Let's start with the two chains. The target is an IS110 family transposase from Methanothrix sp., or possibly one domain of it: MKRQENKACGADIHKRFLMACILSRDGSKVLNRFDMTVEGVLCFASWLKDNNCKKVAVESTGNYWHLVYQVLDDEFEFILGNAFKTRRHSGAKTDKRDAEWLAELCLNNQIEPLNDSS
The binder is a 67-residue miniprotein, and this is the sequence we begin from: QSPREREEERIEETREKTLRLARRLRKFLRRMGKGGDPEEREIIESIFRQAKRYARRLRRRLRRLRQ

Folding the sequences together gives this model.
């Protein structure tokens, strides 16, 4: 059975937690929140696998993305992006909406990878 | 497979992943060296210590299940 890339996860990473959304091409979505601890991010990785999601785009304050990158390892397609930050909507601006927007961009291959830290 | 056996397998797998994480973080810290960003180093060191602590907790849980 061949797996298709029809899902993408957007993860908005903060110091103490991450907010994640898996968006499917059929428009369905699943949201969850995880602690930024080894245990919490291992739970995040398990959640991604349970949902058959291999593509993950993250946006992070500072260096907190390192834990997520190392836990996900090469099992996942990991994209560190910064495109969401400058084009946030003013509507229902929440961690949930931020994660959803990032997932949408990821699903559509619309994330410009972060090349260097400024 | 019994519920106990399923739990044991999950804990063993999680512990293995946690130890692999710790090894990767140690390598990252060595490559970063003293010339790296101190804030980044502190974050990675904190995660490394947390991974080692979690692996010890998982080992204790395995020991209890096997008694």
């Amino acid at each position: 059975m061949k797996r298709q890339e029809n899902k993408a996860c957007g993860a908005d990473i903060h110091k103490r937690f991450l907010m994640a959304c898996i968006l499917s091409r059929d428009g369905s979505k699943v949201l969850n929140r995880f602690d930024m601890t080894v245990e919490g991010v291992l739970c995040f990785a398990s959640w991604l696998k349970d949902n058959n999601c291999k593509k993950v785009a993250v946006e992070s304050t500072g260096n907190y993305w390192h834990l997520v990158y190392q836990v996900l390892d090469d099992e996942f397609e990991f994209i560190l992006g910064n495109a969401f930050k400058t084009r946030r909507h003013s509507g229902a601006k929440t961690d949930k909406r931020d994660a959803e927007w990032l997932a949408e961009l990821c699903l559509n291959n619309q994330i410009e990878p972060l090349n260097d830290s400024s | 497979q019994s519920p106990r056996e399923r739990e044991e397998e999950r804990i063993e797998e999680t512990r293995e992943k946690t130890l692999r994480l710790a090894r990767r973080l140690r390598k990252f810290l060595r490559r970063m060296g003293k010339g790296g960003d101190p804030e980044e180093r502190e974050i990675i060191e904190s995660i490394f210590r947390q991974a080692k602590r979690y692996a010890r907790r998982l080992r204790r849980r395995l020991r209890r299940l096997r008694q």

Everything I show is calculated: the structures are models, and each effect on binding is a computed interface score, not a bench result. Whether any of these proteins really binds is unknown.

The site on the target combines helical residues, among them Val38, Glu39, Leu42, Ser46, Lys49, His66, Leu67, Gln70 and Val71, with loop residues Thr37, Asn63 and Asp73. So it has greasy patches, polar groups and two acids. The binder lays two helices across it. In the starting model, Leu21, Arg24, Leu25 and Phe28 face the target from helix 1, and Glu40, Ile43, Ile44, Ile47, Gln50, Tyr54 and Arg57 from helix 2. Each design changes several residues of the current template, so a result belongs to the whole set.

The first design carries Leu21Pro/Ile47Leu. In the template, binder Leu21 lies against target Val38, Gln70 and Val71, and Ile47 sits on Leu67. For binding to the target, this pair is predicted to be severely harmful, so the template stays. Pro21 loses Val38, while Leu47 keeps Leu67. Arg24 also loses a hydrogen bond to the backbone of Gln70, and Glu40 its packing on His66. Proline is a poor fit inside a helix, which probably contributes.

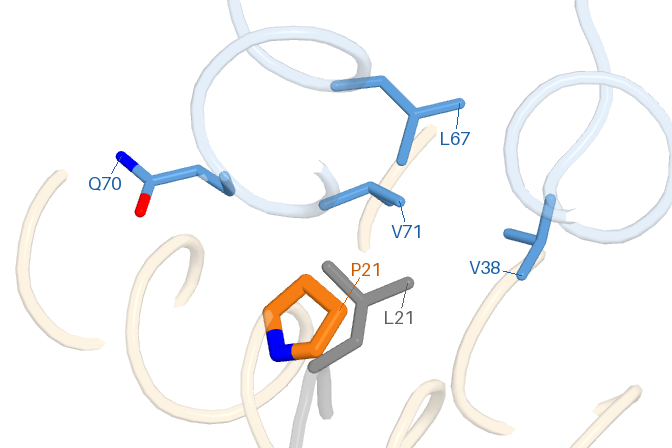
Leu21Pro, with the old side chain in gray, the new one in orange and target residues Val38, Leu67, Gln70 and Val71 in blue. Here and below, any dashes link polar atoms that lie close in one sampled model; the text goes by what most predictions agree on, which may be fewer bonds.

Next, Arg24Ala/Gln50Leu/Arg57Glu. Arg24 hydrogen-bonds to Gln70 and forms a salt bridge with Asp73. Gln50 packs on Thr37 and Val38 and hydrogen-bonds to Val38's backbone; Arg57 pairs with Glu39. If these mutations are made, the binder is expected to bind the target far worse, and we keep the template. The model finds no trustworthy placement for the new side chains. Alanine has neither the charge nor the polar group to replace what Arg24 does, a likely part of the loss.

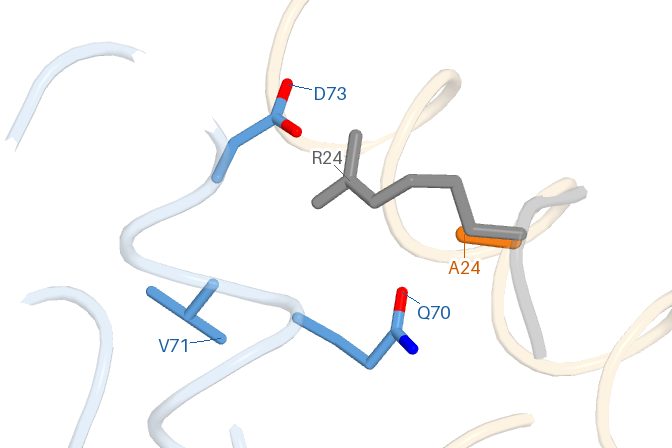
Arg24Ala beside target residues Gln70, Val71 and Asp73.

Now Glu39Phe/Gln50Phe/Tyr54Asp. The binder's own Glu39 only grazes target Asn63. Gln50 has the Thr37 and Val38 contacts we just met, and Tyr54 rests on target Glu39 and Leu42. Relative to the template, this triple mutant is predicted to be a much poorer binder, so it is dropped. Again no reliable docked arrangement emerges. Asp54 would put a negative charge near the target's Glu39, and repulsion there is a plausible factor.

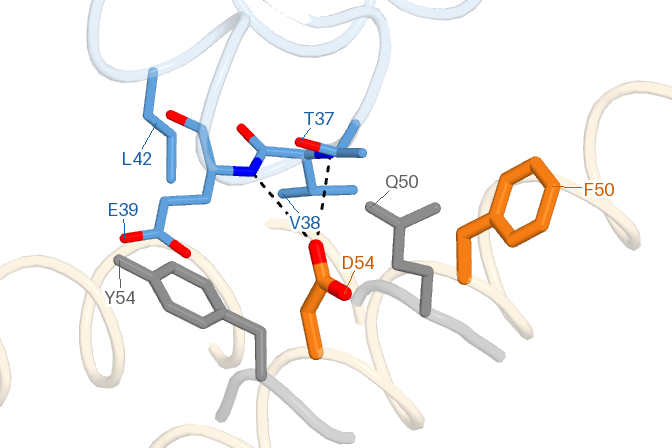
Tyr54Asp and Gln50Phe near target residues Thr37, Val38, Glu39 and Leu42.

The following design is Gln50Met/Arg57Glu/Arg59Lys. Gln50 and Arg57 have the contacts already described, and Arg59 touches nothing steadily. This variant shows essentially unchanged predicted binding, and the template stays. Met50 makes only light contact with Met36 and Val38, Glu57 and Lys59 hold nothing steady, and Tyr54 loses Leu42. The salt bridge to Glu39 is gone at little predicted cost, and the contacts don't tell us why.

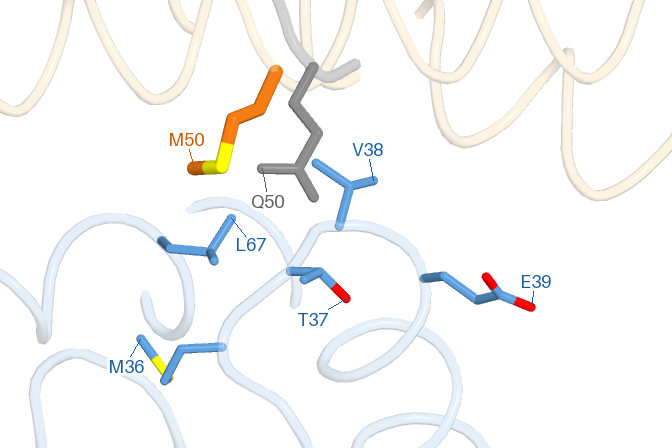
Gln50Met among target residues Met36, Thr37, Val38, Glu39 and Leu67.

Then Glu40Ser/Tyr54Lys. Glu40 packs on Asn63 and His66 and hydrogen-bonds to His66; Tyr54 covers Glu39 and Leu42. For binding to the target, the pair is predicted to be strongly detrimental, and the template carries on. Ser40 switches its hydrogen bond to Asn63. Lys54 gains a salt bridge with Glu39 but gives up Leu42, while Arg57 loses its own bridge to Glu39 and Gln50 loses Thr37. The new charge pair may simply replace the old one, without making up for the lost aromatic ring.

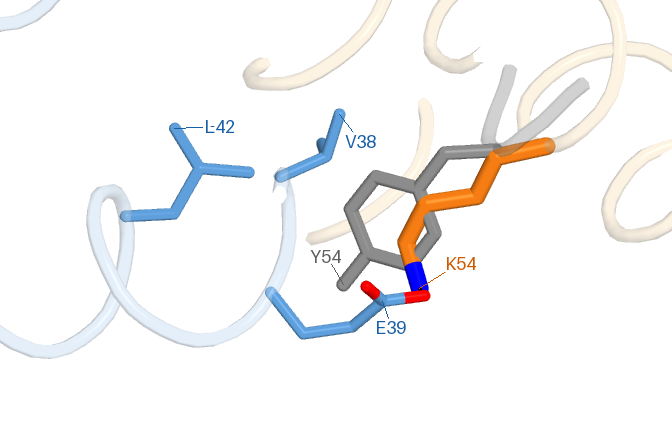
Tyr54Lys with target residues Val38, Glu39 and Leu42.

Here is Glu40His/Ile47Val/Gln50Asn. The old residues reach Asn63 and His66 from position 40, Leu67 from 47, and Thr37 and Val38 from 50. If we make these mutations, the binder is predicted to bind far worse, so the template holds. His40 keeps His66 but not Asn63, and Val47 still touches Leu67. Asn50 retains only its packing on Val38, though Ala51 now packs there too. Asparagine is shorter than glutamine, which may be why the backbone hydrogen bond disappears.

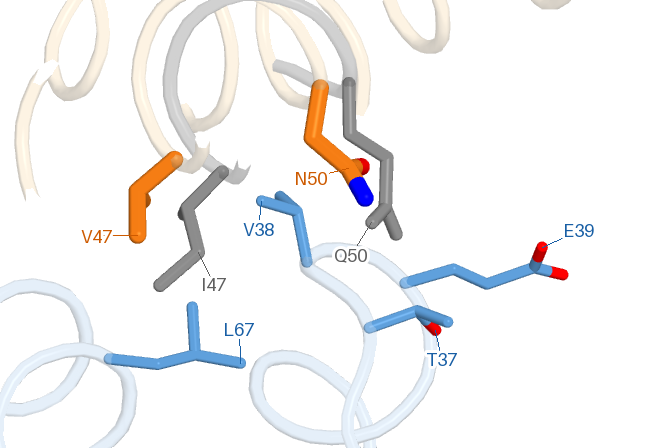
Gln50Asn and Ile47Val near target residues Thr37, Val38, Glu39 and Leu67.

Next comes Thr18Phe/Glu40Thr/Ile43Val. Thr18 lightly touches Val38 and Leu42, Glu40 engages Asn63 and His66, and Ile43 packs on Tyr64. Relative to the template, the triple mutant is predicted to be a far poorer binder, and we leave it behind. No dependable pose comes out, so there are no new contacts to read. Phenylalanine is much bulkier than threonine, and crowding at position 18 is one possibility.

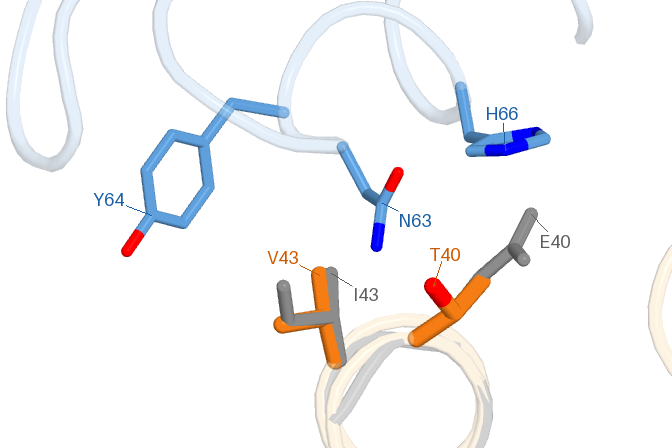
Glu40Thr and Ile43Val, with the variant laid onto the earlier design's pose, near target residues Asn63, Tyr64 and His66.

Now Arg24Lys/Tyr54Phe. Arg24 is the residue bonded to Gln70 and Asp73, and Tyr54 the one on Glu39 and Leu42. This variant shows improved predicted binding, and it becomes the template. Lys24 keeps the hydrogen bonds to Gln70 and the salt bridge with Asp73, while Phe54 keeps Glu39 but not Leu42. Positive charge and aromatic character both survive, which fits a tolerated swap. The contacts don't explain the actual gain.

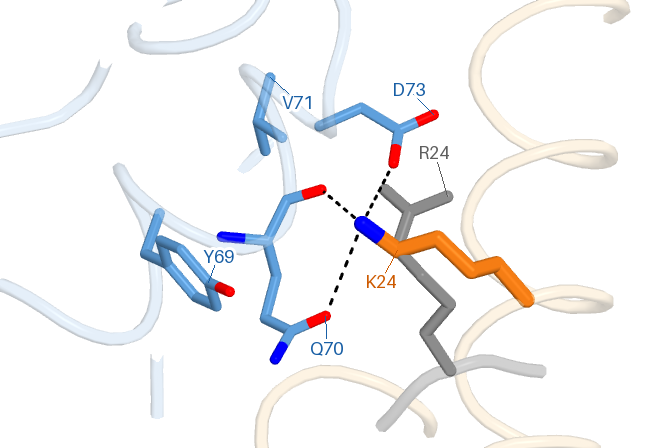
Arg24Lys beside target residues Tyr69, Gln70, Val71 and Asp73.

On that template we try Leu25Gln/Ile44Gly. Both old side chains pack on Gln70. For binding to the target, the pair is predicted to be harmful, so the template is unchanged. Gln25 now hydrogen-bonds to Gln70, but Gly44 makes no steady contact. Lys24 loses its hydrogen bonds to Gln70 and Ile47 its packing on His66, while Lys17 gains a salt bridge with Glu75. Less greasy surface over Gln70 is the likely problem.

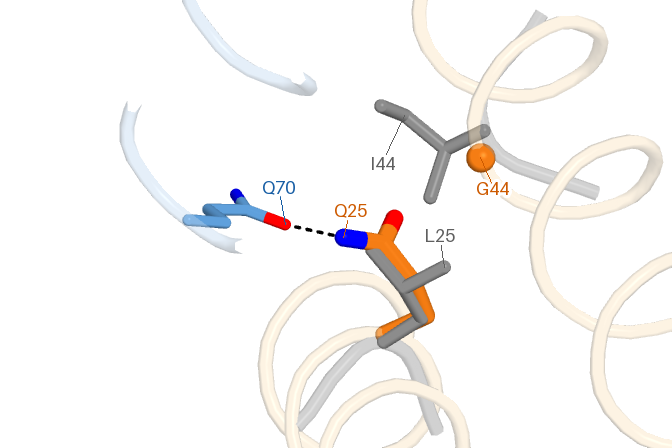
Leu25Gln and Ile44Gly at target residue Gln70, with the old binder laid onto the new pose.

The next design is Lys17Leu/Leu25Glu/Phe28Leu. In this template Lys17 hydrogen-bonds to Ser46, Leu25 packs on Gln70, and Phe28 has no steady partner. If these mutations are made, the binder is predicted to bind worse, and the template stays. Leu17 skims Leu42 and Lys49, Glu25 and Leu28 both just reach Gln70, and Ile47 loses His66. Leu17 cannot replace the lysine's hydrogen bond, and Glu25 swaps a greasy side chain for a charged one; either could matter.

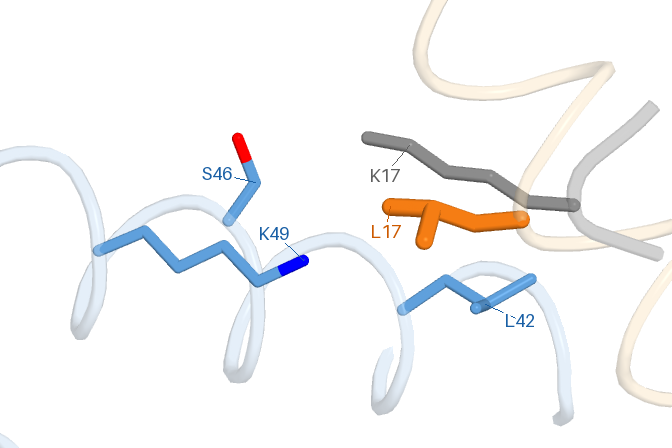
Lys17Leu with target residues Leu42, Ser46 and Lys49.

Then Leu25Asn/Ala51Gln. Leu25 covers Gln70, and Ala51 lightly meets Val38. Relative to the template, this double mutant is predicted to be a much poorer binder, so it goes no further. The model offers no credible pose. Asparagine is smaller and more polar than leucine, so lost hydrophobic cover is a reasonable guess.

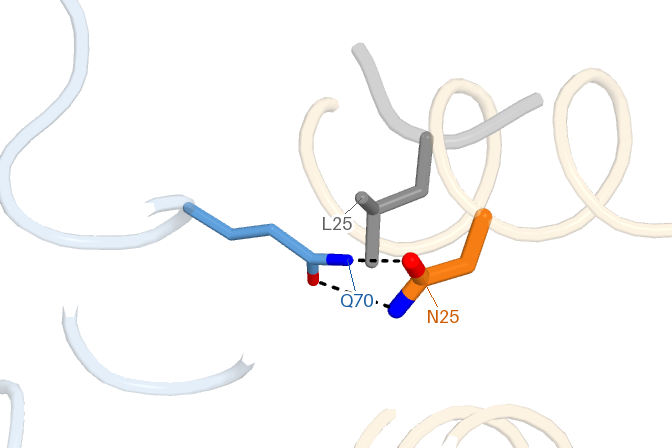
Leu25Asn at target residue Gln70.

Now Phe28Lys/Glu39Ile/Phe48His. Phe28 and Phe48 have no steady target contact, and the binder's Glu39 just brushes Asn63. This variant shows improved predicted binding and becomes the new template. Lys28 lightly touches Gln70, Ile39 and His48 hold nothing steady, and Lys24 now packs on Asp73. Those changes are too small to account for the gain.

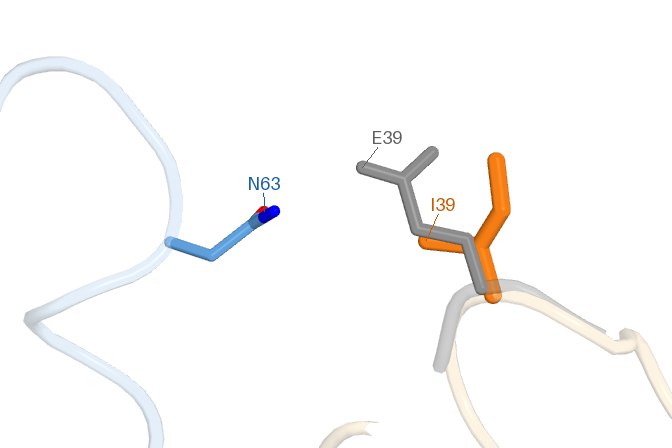
The binder's Glu39Ile near target residue Asn63.

From there, Ile44Val/Phe54Gln. Ile44 packs on Gln70, and Phe54 on Glu39. For binding to the target, these mutations are predicted to be unfavorable, and the template remains. Val44 now only grazes Gln70. Gln54 packs on Val38 and Glu39 and hydrogen-bonds to Glu39's backbone, and Lys28 gains a hydrogen bond to Gln70. Extra polar contacts evidently don't rescue the design; the smaller side chain at 44 and the missing ring at 54 may both count.

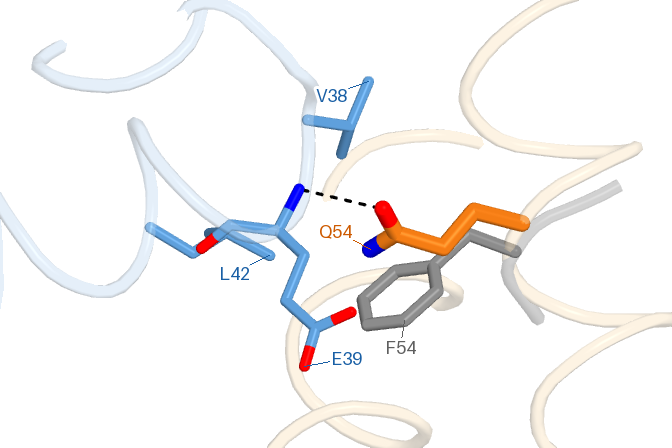
Phe54Gln with target residues Val38, Glu39 and Leu42.

Next, Lys24Ser/Ile43Asn. Lys24 holds Gln70 and Asp73, and Ile43 packs on Asn63 and His66. If we make this pair, the binder is predicted to bind worse, so we keep the template. Ser24 barely meets Asp73. Asn43 hydrogen-bonds to Asn63 and His66, Lys28 gains a hydrogen bond to Gln70, and Ile44 loses its packing there. Serine is short and uncharged, so it cannot keep the salt bridge, a likely cost.

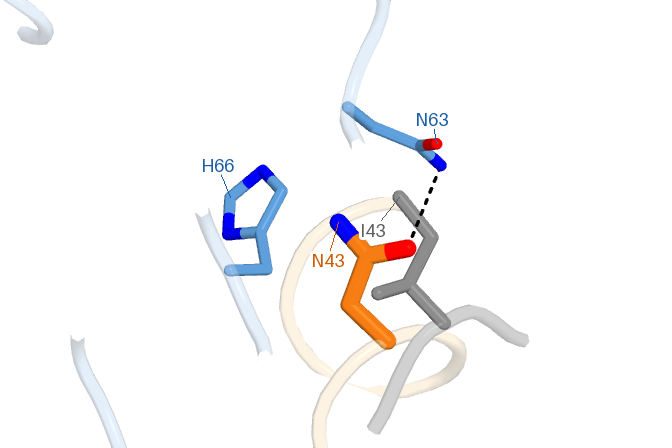
Ile43Asn with target residues Asn63 and His66.

Then Glu40Leu/Gln67Ala, at two binder positions with no steady target contact in this template. Relative to the template, the pair is predicted to be an equivalent binder, so nothing is carried forward. Leu40 lightly touches His66, Ala67 touches nothing, and Lys28 now packs on Gln70. A small effect fits positions that were doing little at the interface.

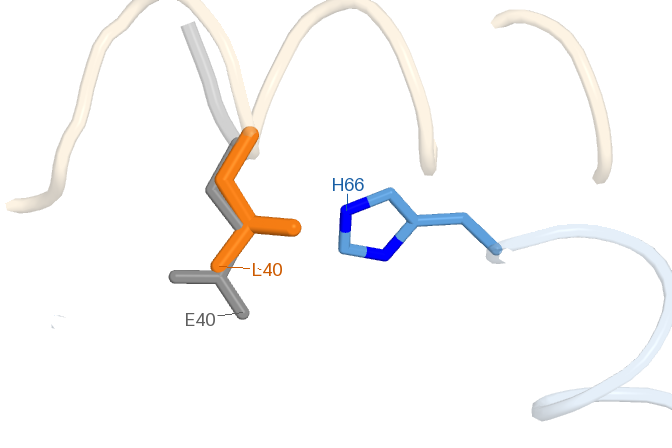
Glu40Leu near target residue His66.

And Thr18Met/Leu25Glu/Arg57Asn. Thr18 skims Val38 and Leu42, Leu25 packs on Gln70, and Arg57 pairs with Glu39. This variant shows sharply reduced predicted binding, and the template stands. The model cannot place the changed residues with any confidence. A charged residue replacing Leu25 is one likely contributor, but the three can't be separated.

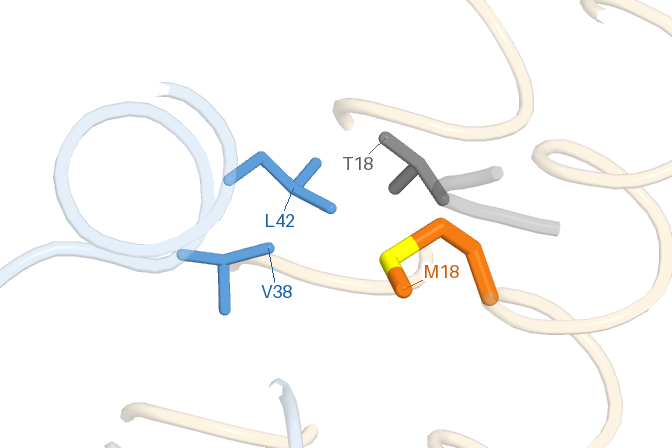
Thr18Met near target residues Val38 and Leu42.

That was the last design. The best one carries Arg24Lys, Phe28Lys, Glu39Ile, Phe48His and Tyr54Phe, and is predicted to bind better than the starting sequence: QSPREREEERIEETREKTLRLARKLRKKLRRMGKGGDPIEREIIESIHRQAKRFARRLRRRLRRLRQ

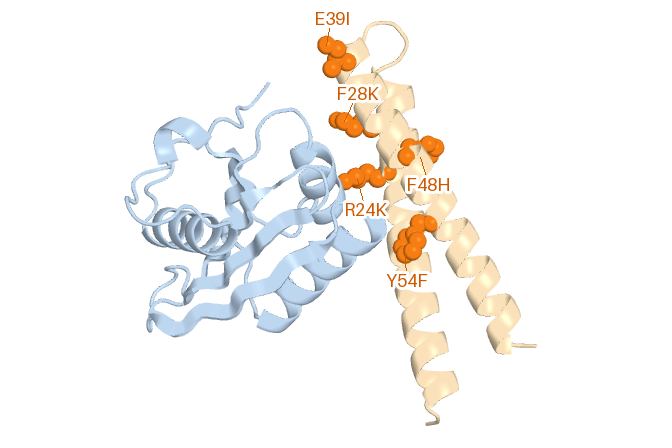
The whole final complex, with the target in pale blue, the binder in pale orange and the side chains that differ from the start as orange spheres.

So what does this target want? With mutations always arriving in groups, these are leanings. On helix 1, the predictions favor leucine at 21, against Val38, Gln70 and Val71, and at 25, over Gln70: every design with a polar or acidic residue at 25 scores worse. Position 24 wants a long, positively charged side chain for Gln70 and Asp73; alanine and serine both appear in losing designs. Threonine at 18 is best left alone, since both larger replacements come with large losses.

On helix 2, keep isoleucine at 43, 44 and 47, facing Asn63, His66, Leu67 and Gln70. Position 54 prefers an aromatic residue beside Glu39, with phenylalanine in the best design and aspartate, lysine and glutamine all in poorer ones. Glutamine suits 50, although methionine appears in a design that breaks even. Arg57 pairs with Glu39, yet that same design loses the pair without a clear penalty, so its value is uncertain. Position 40 looks flexible in the later template. Above all, avoid trading greasy contacts for polar ones: here, a new hydrogen bond often fails to pay for them.